Side-chain swaps in an antibody Fv against a HicB-like antitoxin

The target, a HicB-like antitoxin domain-containing protein from Desulfovibrionaceae: MKRPYPAILHTDDGTSYGVTIPDLPGCFTSGDTLDQALAAVQEAVEACLFDAGEAPQASPATDVLGMAEAEGGLLAFVEVDLSFLDQNLG

The starting Fv, heavy chain (HC) and light chain (LC): VH: QVQLQESGPGLVKPSETLSLTCTVSGYSISSNYAWGWIRQPPGKGLEWIGSIFGSSFKSYNPSLKTRVTISVDTSKNQFSLKLSSVTAADTAVYYCARAEFGSDVAEKTYRLITDIWGQGTMVTVSS VL: QSALTQPPSASGSPGQSVTISCTGTSSDVRLLYNVSWYQQHPGKAPKLMIYEVSKRPSGVPDRFSGSKSGNTASLTVSGLQAEDEADYYCSSSKNIFRPVFGGGTKLTVL

Predicted complex (target, then binder):
Amino acid sequence: MKRPYPAILHTDDGTSYGVTIPDLPGCFTSGDTLDQALAAVQEAVEACLFDAGEAPQASPATDVLGMAEAEGGLLAFVEVDLSFLDQNLG
Amino acid sequence: QVQLQESGPGLVKPSETLSLTCTVSGYSISSNYAWGWIRQPPGKGLEWIGSIFGSSFKSYNPSLKTRVTISVDTSKNQFSLKLSSVTAADTAVYYCARAEFGSDVAEKTYRLITDIWGQGTMVTVSS
Amino acid sequence: QSALTQPPSASGSPGQSVTISCTGTSSDVRLLYNVSWYQQHPGKAPKLMIYEVSKRPSGVPDRFSGSKSGNTASLTVSGLQAEDEADYYCSSSKNIFRPVFGGGTKLTVL
């Protein structure tokens, strides 16, 4: 099962990038390029939720857009494969 | 028990580079925390210098940004500060610190909580 | 100057309550949503006393409390004791990656 989450893309000066997923607290990725930061999202979500029985629902995009604009970041959507949670339930 | 300890020269000549290292024990620096530097000139308040979030995202105080580099050595569980072209105004106690960070969608903001501080090291810039 | 303003000093007698304010310098109240307070004794590192406006870390006595109203966060120290004499700093971050500290308040116990 795949679920899109709104995410915020951050950079201070274009030399490094961060990705936050507000509905998944503690899930943060970074990289020297945006592609590197985005490529790490699935692994970070799996680490963030490895003991979870279920994943949080995605917030409305307008809630996350307000955060992105206030923080100077860019709204994006990241697709997360949640099938690893089904393996934990057997 | 997580502990942070600053090390480096206590005296730096003007125009040279201040260089400090923070050694982290009891916790992996590769975790999803912020690892940063804060300074305090004698008799004055706290000033954030810069931090690394996660493994590679760096954010610096805009007033210091052109002179600051923060780096990580994961093999030694250390992170470092370099501050170039120092003047007497850079004389301060320097703290390394760990901060928890996270999102709060309901309040439409983030939190940043500095929960662990090193003991601090005095650096004097003197000609 | 800092985006967070504190009075430079505060004082009280033992057993009284003292409140230290931390006011944002703009009308954006989100700066006060996640305020932390730090206590610093002379020659020591700061210690986290309050986080997320009003929460206490383990080991911090409940006579330390935090609140906010509008664009001002407050630290209240009740039952004031001699060891509470210290500098107190508020901190927050509108942007998760750029924290700011208030200028500090020297609390004197008379």
């Amino acid at each position: 099962m795949k679920r899109p989450y709104p995410a915020i893309l951050h950079t201070d000066d274009g030399t490094s990038y961060g990705v936050t997923i507000p509905d998944l607290p503690g899930c943060f990725t970074s990289g020297d390029t945006l592609d590197q930061a985005l490529a790490a999202v699935q692994e970070a979500v799996e680490a963030c939720l490895f003991d979870a029985g279920e994943a949080p629902q995605a917030s409305p995009a307008t809630d996350v857009l307000g955060m992105a604009e206030a923080e100077g970041g860019l709204l994006a959507f990241v697709e997360v494969d949640l099938s690893f949670l089904d393996q934990n339930l057997g | 028990q997580v502990q942070l300890q600053e090390s480096g020269p206590g005296l730096v000549k003007p125009s040279e580079t201040l260089s400090l290292t923070c050694t982290v024990s009891g916790y992996s620096i590769s975790s999803n925390y912020a690892w940063g530097w804060i300074r305090q000139p004698p008799g004055k308040g706290l000033e954030w210098i810069g931090s690394i979030f996660g493994s590679s995202f760096k954010s610096y105080n805009p007033s210091l940004k052109t002179r600051v580099t923060i780096s990580v050595d994961t093999s030694k569980n250390q992170f470092s500060l370099k501050l170039s072209s120092v003047t007497a105004a850079d004389t301060a106690v320097y703290y390394c610190a760990r901060a928890e960070f996270g999102s709060d969608v309901a309040e439409k903001t983030y939190r940043l909580i500095t929960d662990i501080w090193g003991q601090g090291t005095m650096v004097t810039v003197s000609s | 100057q800092s985006a967070l303003t504190q009075p430079p000093s505060a004082s009280g007698s033992p057993g009284q309550s003292v409140t230290i304010s931390c006011t944002g310098t703009s009308s954006d109240v989100r700066l006060l949503y996640n305020v932390s307070w730090y206590q610093q004794h002379p020659g020591k590192a700061p210690k986290l006393m309050i986080y997320e406006v009003s929460k206490r870390p383990s080991g911090v006595p409940d006579r330390f409390s935090g609140s906010k109203s509008g664009n001002t966060a407050s630290l209240t120290v009740s039952g004031l004791q001699a060891e509470d004499e210290a500098d107190y700093y508020c901190s927050s971050s509108k942007n998760i990656f750029r924290p700011v500290f208030g200028g500090g308040t020297k609390l004197t116990v008379l």

The site combines a patch of sheet, its flanking loops and a helix. On the sheet, target F28 is surrounded by HC F53, F57 and F101 and LC F97, while target S30 hydrogen bonds with HC S55 and S56. Target D12, in a loop, forms salt bridges with HC K65 and LC R98, and CDR-H3 reaches across to target M67 and E71 on the helix. Residues marked HC or LC belong to the antibody, and all others to the target. Numbering is sequential along each chain and follows no antibody scheme.

Every structure here, and every gain, loss or tie, is a computational estimate rather than a measurement. Each trial is built on and compared with the best design up to that point, which I call the parent sequence.

Trial 1. Introducing HC S103N is predicted to lower binding. The serine, in CDR-H3, only grazes target P22, P25 and M67, and the longer asparagine settles against G26 instead. It finds no hydrogen bond there, so the amide may be giving up water for little in return. The serine stays.

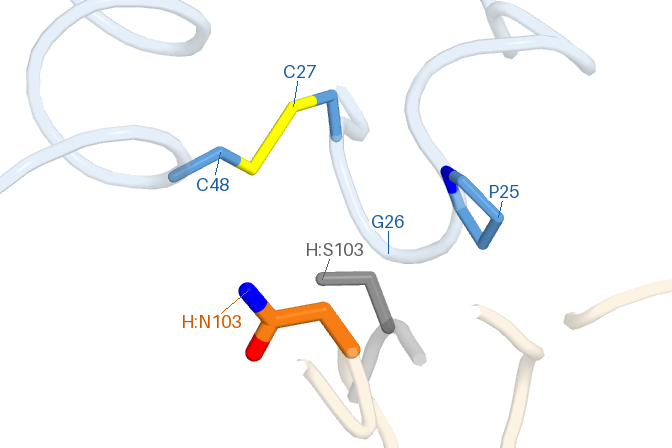
HC S103N near target P25, G26, C27 and C48, with the old binder overlaid on the new pose, the old side chain in gray, the new one in orange and target residues in blue. The close-ups each come from a single predicted structure, whose polar contacts are dashed; the text counts only contacts that most of the models share.

Trial 2. From what the model says, HC Y110K likely diminishes binding by a large margin. This CDR-H3 tyrosine lies against M67 and E71 on the target helix. A lysine could in principle pair with E71, but the variant yields no reliable bound structure. My inference is that a thin, charged chain cannot replace the broad ring, either against the helix or in supporting the loop.

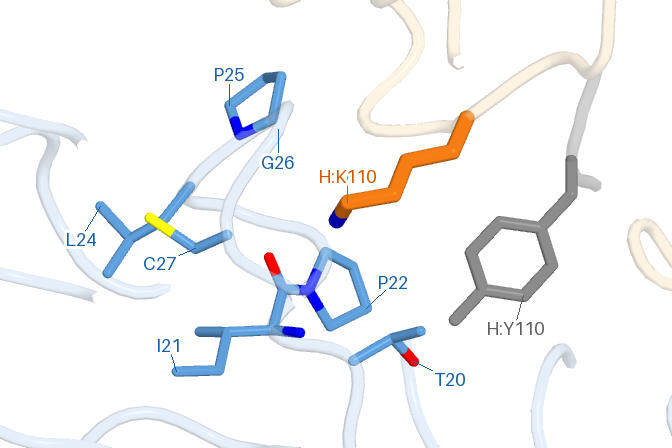
HC Y110K overlaid on the earlier design's pose, with target residues T20 to P22 and L24 to C27.

Trial 3. Checked in silico, HC F101W looks like a downgrade. The CDR-H3 phenylalanine rests on target F28, and tryptophan keeps that contact while spreading onto T20, G26 and C27. Meanwhile, HC S55 loses its hydrogen bond to S30, as does the backbone of HC S56. The larger ring probably nudges CDR-H2 out of register, so extra contact in one place costs polar bonds in another.

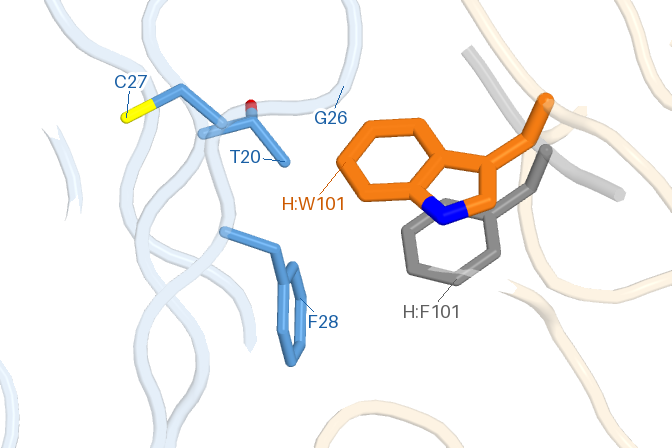
HC F101W with target T20, G26, C27 and F28.

Trial 4. The HC G54M variant is predicted to associate with the target far less readily than the parent sequence. This CDR-H2 glycine sits just within reach of target F28 and S30, and with methionine the model cannot place the antibody convincingly. What looks like a gap to fill may be too tight for a side chain, or the turn may need backbone angles that suit glycine.

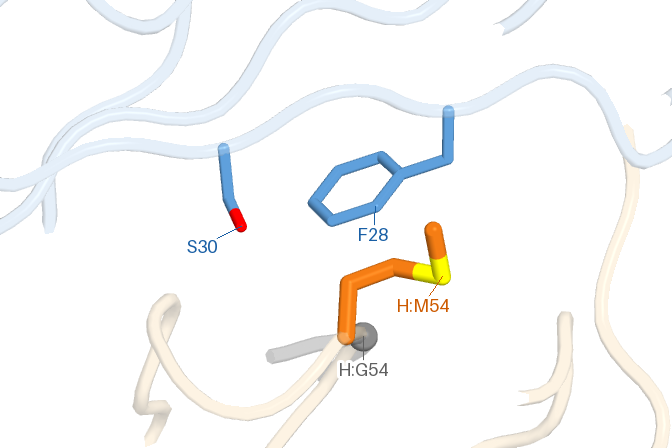
HC G54M beside target F28 and S30.

Trial 5. For the HC F57Y variant, computed binding is stronger than that of the parent sequence. The CDR-H2 phenylalanine already covers target H10, T11, S16, Y17, G18 and F28. Tyrosine keeps all of that and adds a hydrogen bond to the backbone of D12, while the bond from the HC Y60 backbone to D12 disappears. The hydroxyl seems to anchor a ring that already fits well. This swap is carried forward.

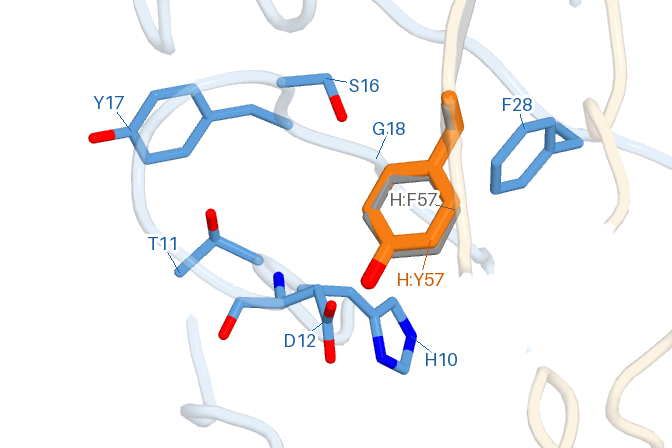
HC F57Y among target H10, T11, D12, S16, Y17, G18 and F28.

Trial 6. Introducing HC S103R is expected to lower binding sharply. In the new parent sequence, the serine hydrogen bonds to target E71. Arginine makes that a salt bridge and leans on P22, but HC D104 leaves P25, HC V105 loses its backbone bond to P22, and HC N32 loses its bond to the F28 backbone. Making room for so long a side chain appears to unseat the neighboring residues, which the ion pair does not repay.

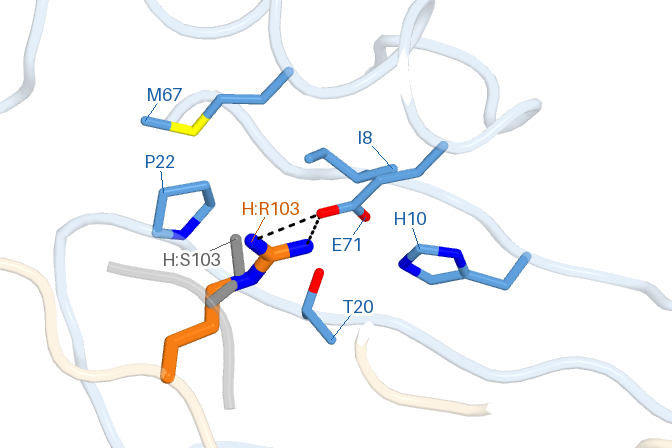
HC S103R with target I8, H10, T20, P22, M67 and E71.

Trial 7. According to the model, HC G54R/Y57L/D104F likely weakens binding a great deal. HC R54 gains a hydrogen bond to the target F28 backbone, and HC F104 sits on P25 as the aspartate did. HC L57, however, keeps only F28 out of the tyrosine's wide footprint. The antibody shifts, bringing HC Y110 onto A68 and E69 and LC I96 onto T20, while bonds from HC S55 and the HC S56 backbone to S30 break. The lost ring and the lost glycine are both suspects, but this trial cannot separate them.

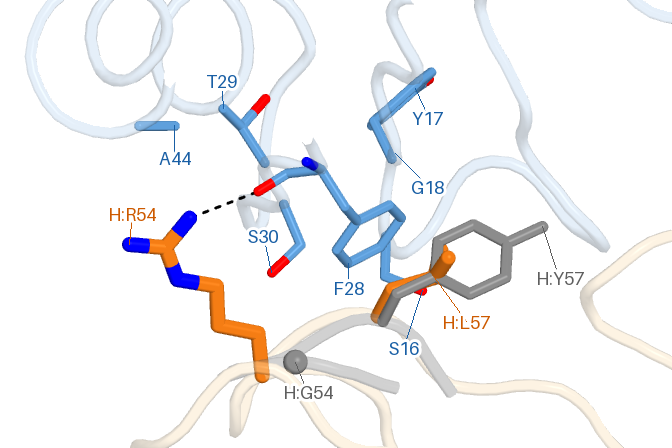
HC Y57L and G54R with target S16, Y17, G18, F28, T29, S30 and A44.

Trial 8. Checked in silico on the current parent sequence, HC S103N looks like an upgrade. Where serine bonds only to target E71, asparagine bonds to both T20 and E71 and nestles against P22 and M67. HC V105 also reaches V64, although HC N32 lets go of the G26 backbone and HC Y110 leaves E71. The same swap lost in trial 1, and the only sequence difference is HC F57Y. That tyrosine presumably seats the antibody so that the amide now finds polar partners. The asparagine is carried forward.

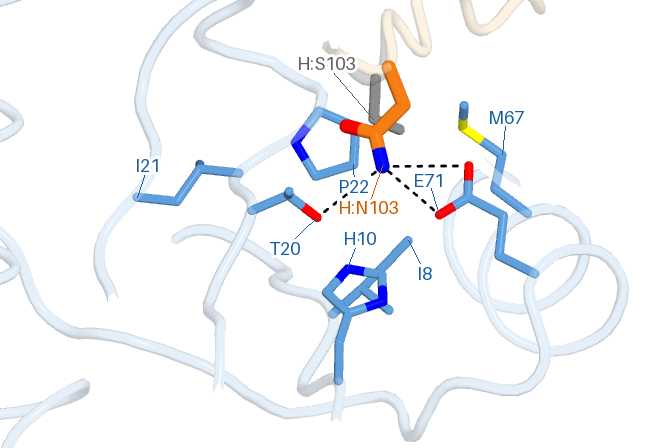
HC S103N with target I8, H10, T20, I21, P22, M67 and E71.

Trial 9. The HC T114I variant should, by the prediction, associate about as readily as the parent sequence. The position is near the end of CDR-H3, and neither threonine nor isoleucine makes lasting contact with the target. The added hydrophobicity apparently has nothing on the target to work against, and the threonine stays.

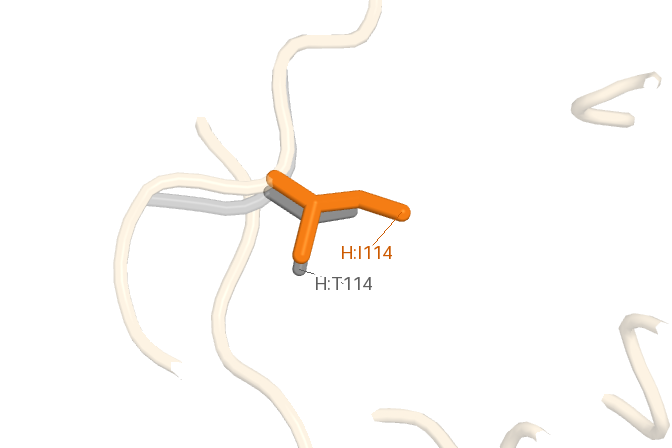
HC T114I, with no target residue near enough to show.

Trial 10. For HC I113V, modelled binding is on par with that of the parent sequence. This neighboring residue also stays clear of the target, before and after the swap. Trimming one carbon from a branched side chain seems to leave the loop's support intact, but offers no reason to adopt the change.

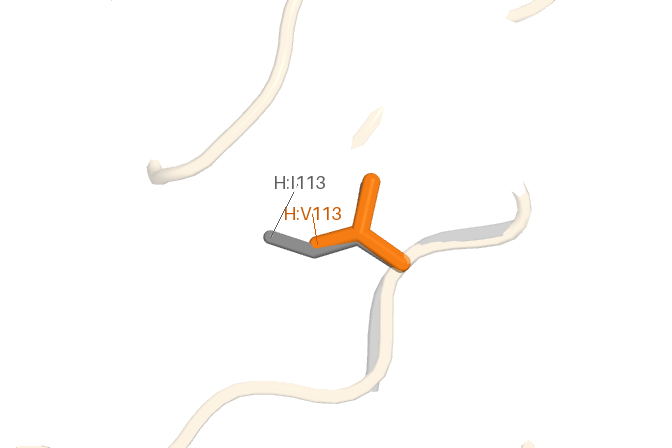
HC I113V, which has no target residue within drawing range.

Trial 11. Introducing HC F53W/Y57D with LC R98E is predicted to lower binding drastically. In the parent sequence, HC F53 touches target F28, HC Y57 covers the sheet and LC R98 pairs with D12. No dependable complex emerges for the variant, so there are no new contacts to read. Placing acids near D12 while removing one ring and enlarging another could hurt in several ways, and no single swap can be blamed.

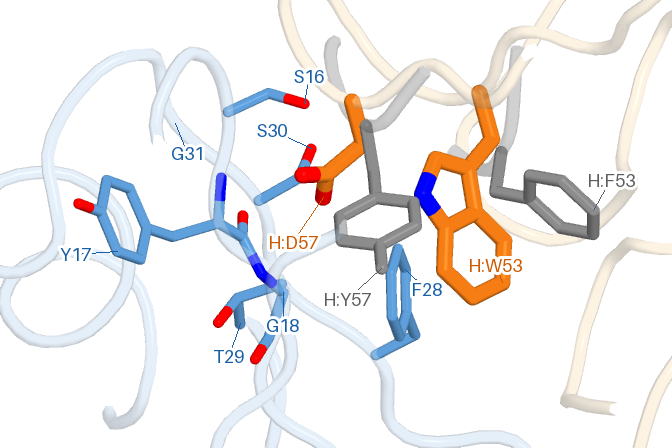
HC Y57D and F53W overlaid on the earlier design's pose, with target S16 to G18 and F28 to G31.

Trial 12. From what the model says, HC F101Y likely diminishes binding heavily. Tyrosine lies on target F28 just as phenylalanine does, and elsewhere HC N32 regains the G26 backbone and HC Y110 returns to E71. These contacts do not explain the drop. One possibility is that the hydroxyl, unlike that of HC Y57, is buried without a partner. With tryptophan also losing, the position seems to favor a plain phenyl ring.

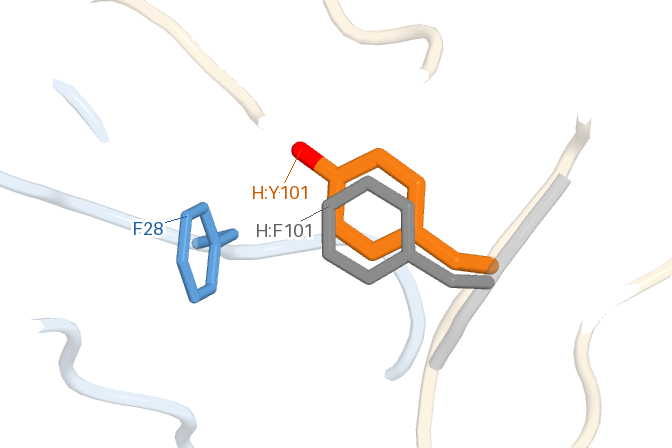
HC F101Y against target F28.

Trial 13. Run in silico, HC N103Y looks like a step down. The ring keeps the hydrogen bond to target E71 and extends the packing to I8, but gives up the bond to T20. HC D104 comes off P25, and HC V105 loses both S59 and its backbone bond to P22. Gains elsewhere, including a salt bridge from HC K108 to D63, do not compensate. As with arginine, a large residue here appears to dislodge the next stretch of the loop.

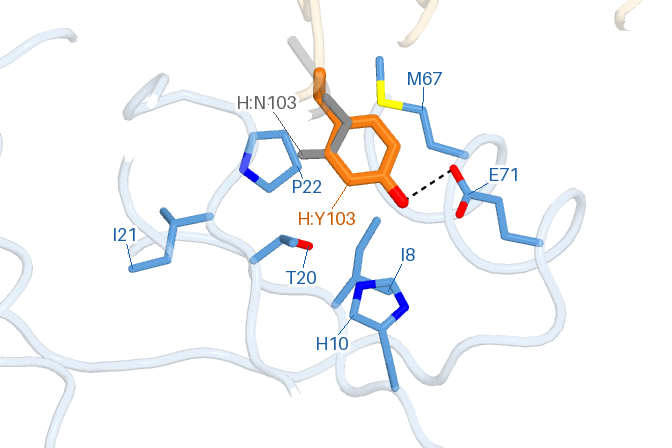
HC N103Y with target I8, H10, T20, I21, P22, M67 and E71.

Trial 14. The HC S55Y/Y57R/Y60G variant is computed to associate much less readily than the parent sequence. These CDR-H2 swaps replace a serine bonded to target S30, the tyrosine spread over the sheet and a tyrosine that merely brushes D12. The model finds no trustworthy docking for the result. Every variant lacking an aromatic ring at HC 57 has fared badly, which is suggestive, although each carries other swaps too.

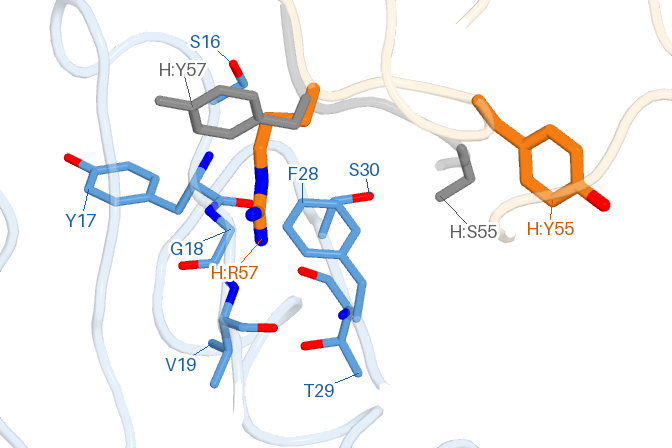
HC Y57R and S55Y overlaid on the earlier design's pose, with target S16 to V19 and F28 to S30.

Trial 15. For HC S55K/T109K with LC Y33D, predicted binding is stronger than that of the parent sequence. The contacts say little about why. HC K55 gives up the serine's hydrogen bond and only skims target S30, HC 109 remains at the fringe of M67, and LC 33 in CDR-L1 has no stable target contact either way. HC N32 recovers its bond to the G26 backbone, while LC N95 loses its bond to the E71 backbone. The lysines may suit this acidic target at long range, but none of the swaps is tested alone. All three are carried forward.

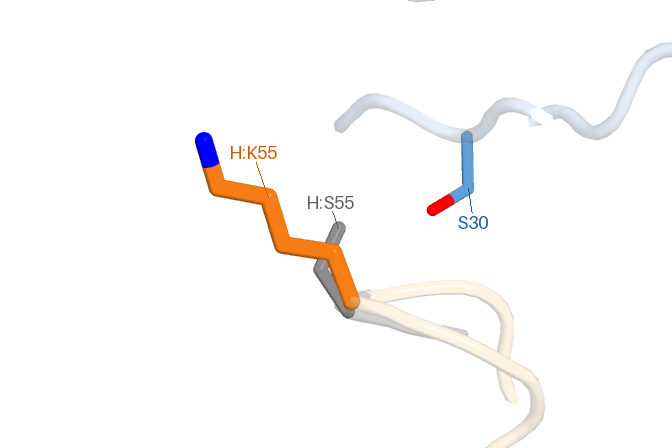
HC S55K beside target S30.

Trial 16. Introducing LC N95K/F97L/R98G is expected to lower binding steeply. These CDR-L3 residues had packed on target E71, packed on H10 and F28, and paired with D12, respectively. Now the lysine hardly reaches E71, and the leucine and glycine hold no lasting contact. HC S59 and Y60 pick up D12 and LC I96 meets H10, but HC N103 stops packing on T20 and HC V105 leaves V64. Much of the light chain's grip is gone, and the replacement contacts seem a poor trade.

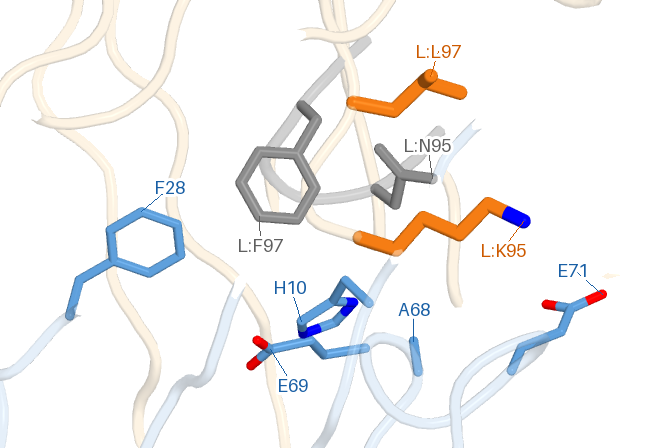
LC N95K and F97L with target H10, F28, A68, E69 and E71.

Trial 17. Going by the model, HC N103A likely diminishes binding. Alanine retains only the contact with target P22 and cannot hydrogen bond to T20 or E71. HC V105 loses V64, and new contacts from HC Y110 to M67 and from the HC K55 backbone to S30 do not make up the difference. So avoiding bulk is apparently not enough, and the position also wants a polar group that reaches its partners.

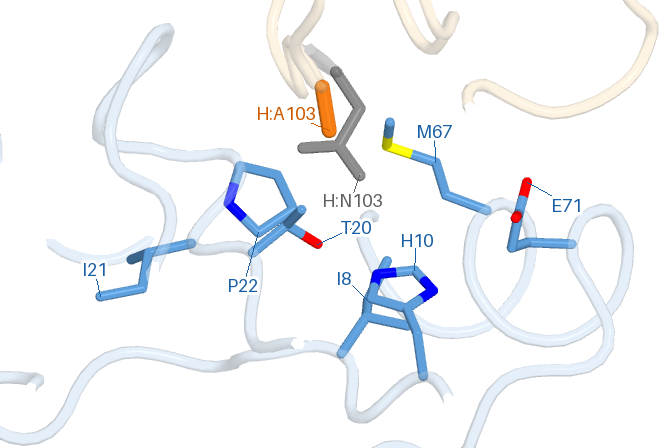
HC N103A with target I8, H10, T20, I21, P22, M67 and E71.

Trial 18. Checked in silico, LC F97L looks like a major downgrade. Phenylalanine spans target H10 and F28, whereas leucine touches only H10, and the salt bridge from HC K65 to D12 is lost as well. This isolates one swap from trial 16 and shows that it suffices for a large predicted loss, without clearing the other two. A flat ring's reach seems to matter more here than hydrophobicity alone.

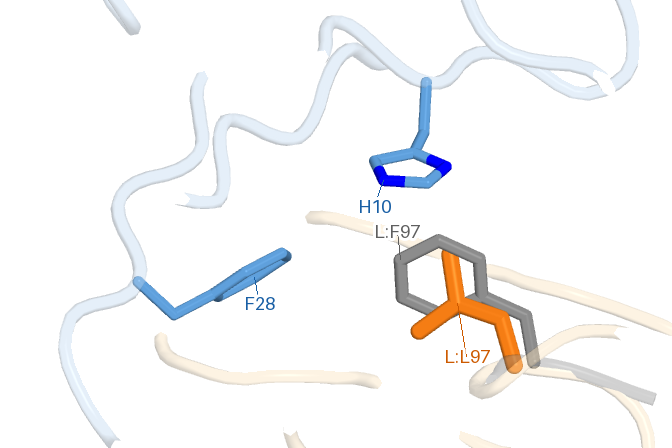
LC F97L with target H10 and F28.

The best design overall is the one from trial 15, carrying HC S55K/F57Y/S103N/T109K and LC Y33D. It is predicted to bind far better than the starting Fv, with a confidently modelled interface.

Its sequence: VH: QVQLQESGPGLVKPSETLSLTCTVSGYSISSNYAWGWIRQPPGKGLEWIGSIFGKSYKSYNPSLKTRVTISVDTSKNQFSLKLSSVTAADTAVYYCARAEFGNDVAEKKYRLITDIWGQGTMVTVSS VL: QSALTQPPSASGSPGQSVTISCTGTSSDVRLLDNVSWYQQHPGKAPKLMIYEVSKRPSGVPDRFSGSKSGNTASLTVSGLQAEDEADYYCSSSKNIFRPVFGGGTKLTVL

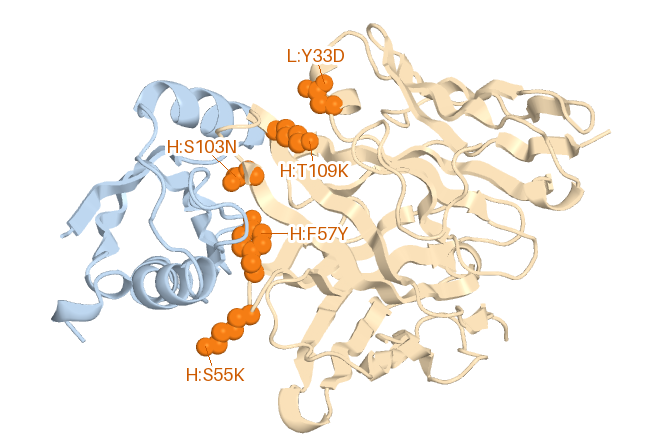
The whole final complex, with the target in pale blue, the antibody in pale orange and side chains that differ from the start as orange spheres.

What the predictions favor against this target is, first, an aromatic cluster around target F28. That means phenylalanine at HC 101 and LC 97, the retained HC F53, and tyrosine at HC 57, whose hydroxyl can reach the D12 backbone. With that tyrosine in place, HC 103 does best with asparagine, a modest polar side chain linking T20 and E71 while leaving HC D104 on P25 and HC V105 against P22 and the helix. The best design also keeps HC S56 bonded to S30 and G31, HC N32 and K58 bonded to target backbone, and the positive charges of HC K65 and LC R98 at the D12 loop, though these are not tested singly.

The predictions argue for keeping glycine at HC 54 and tyrosine at HC 110, and for avoiding a larger or hydroxylated ring at HC 101, leucine at LC 97, and either bulk or alanine at HC 103. The swaps tried at HC 113 and 114, away from the target, make no appreciable difference. Be wary of any new contact that costs the neighboring residues their hydrogen bonds, and recheck a rejected swap when the parent sequence changes.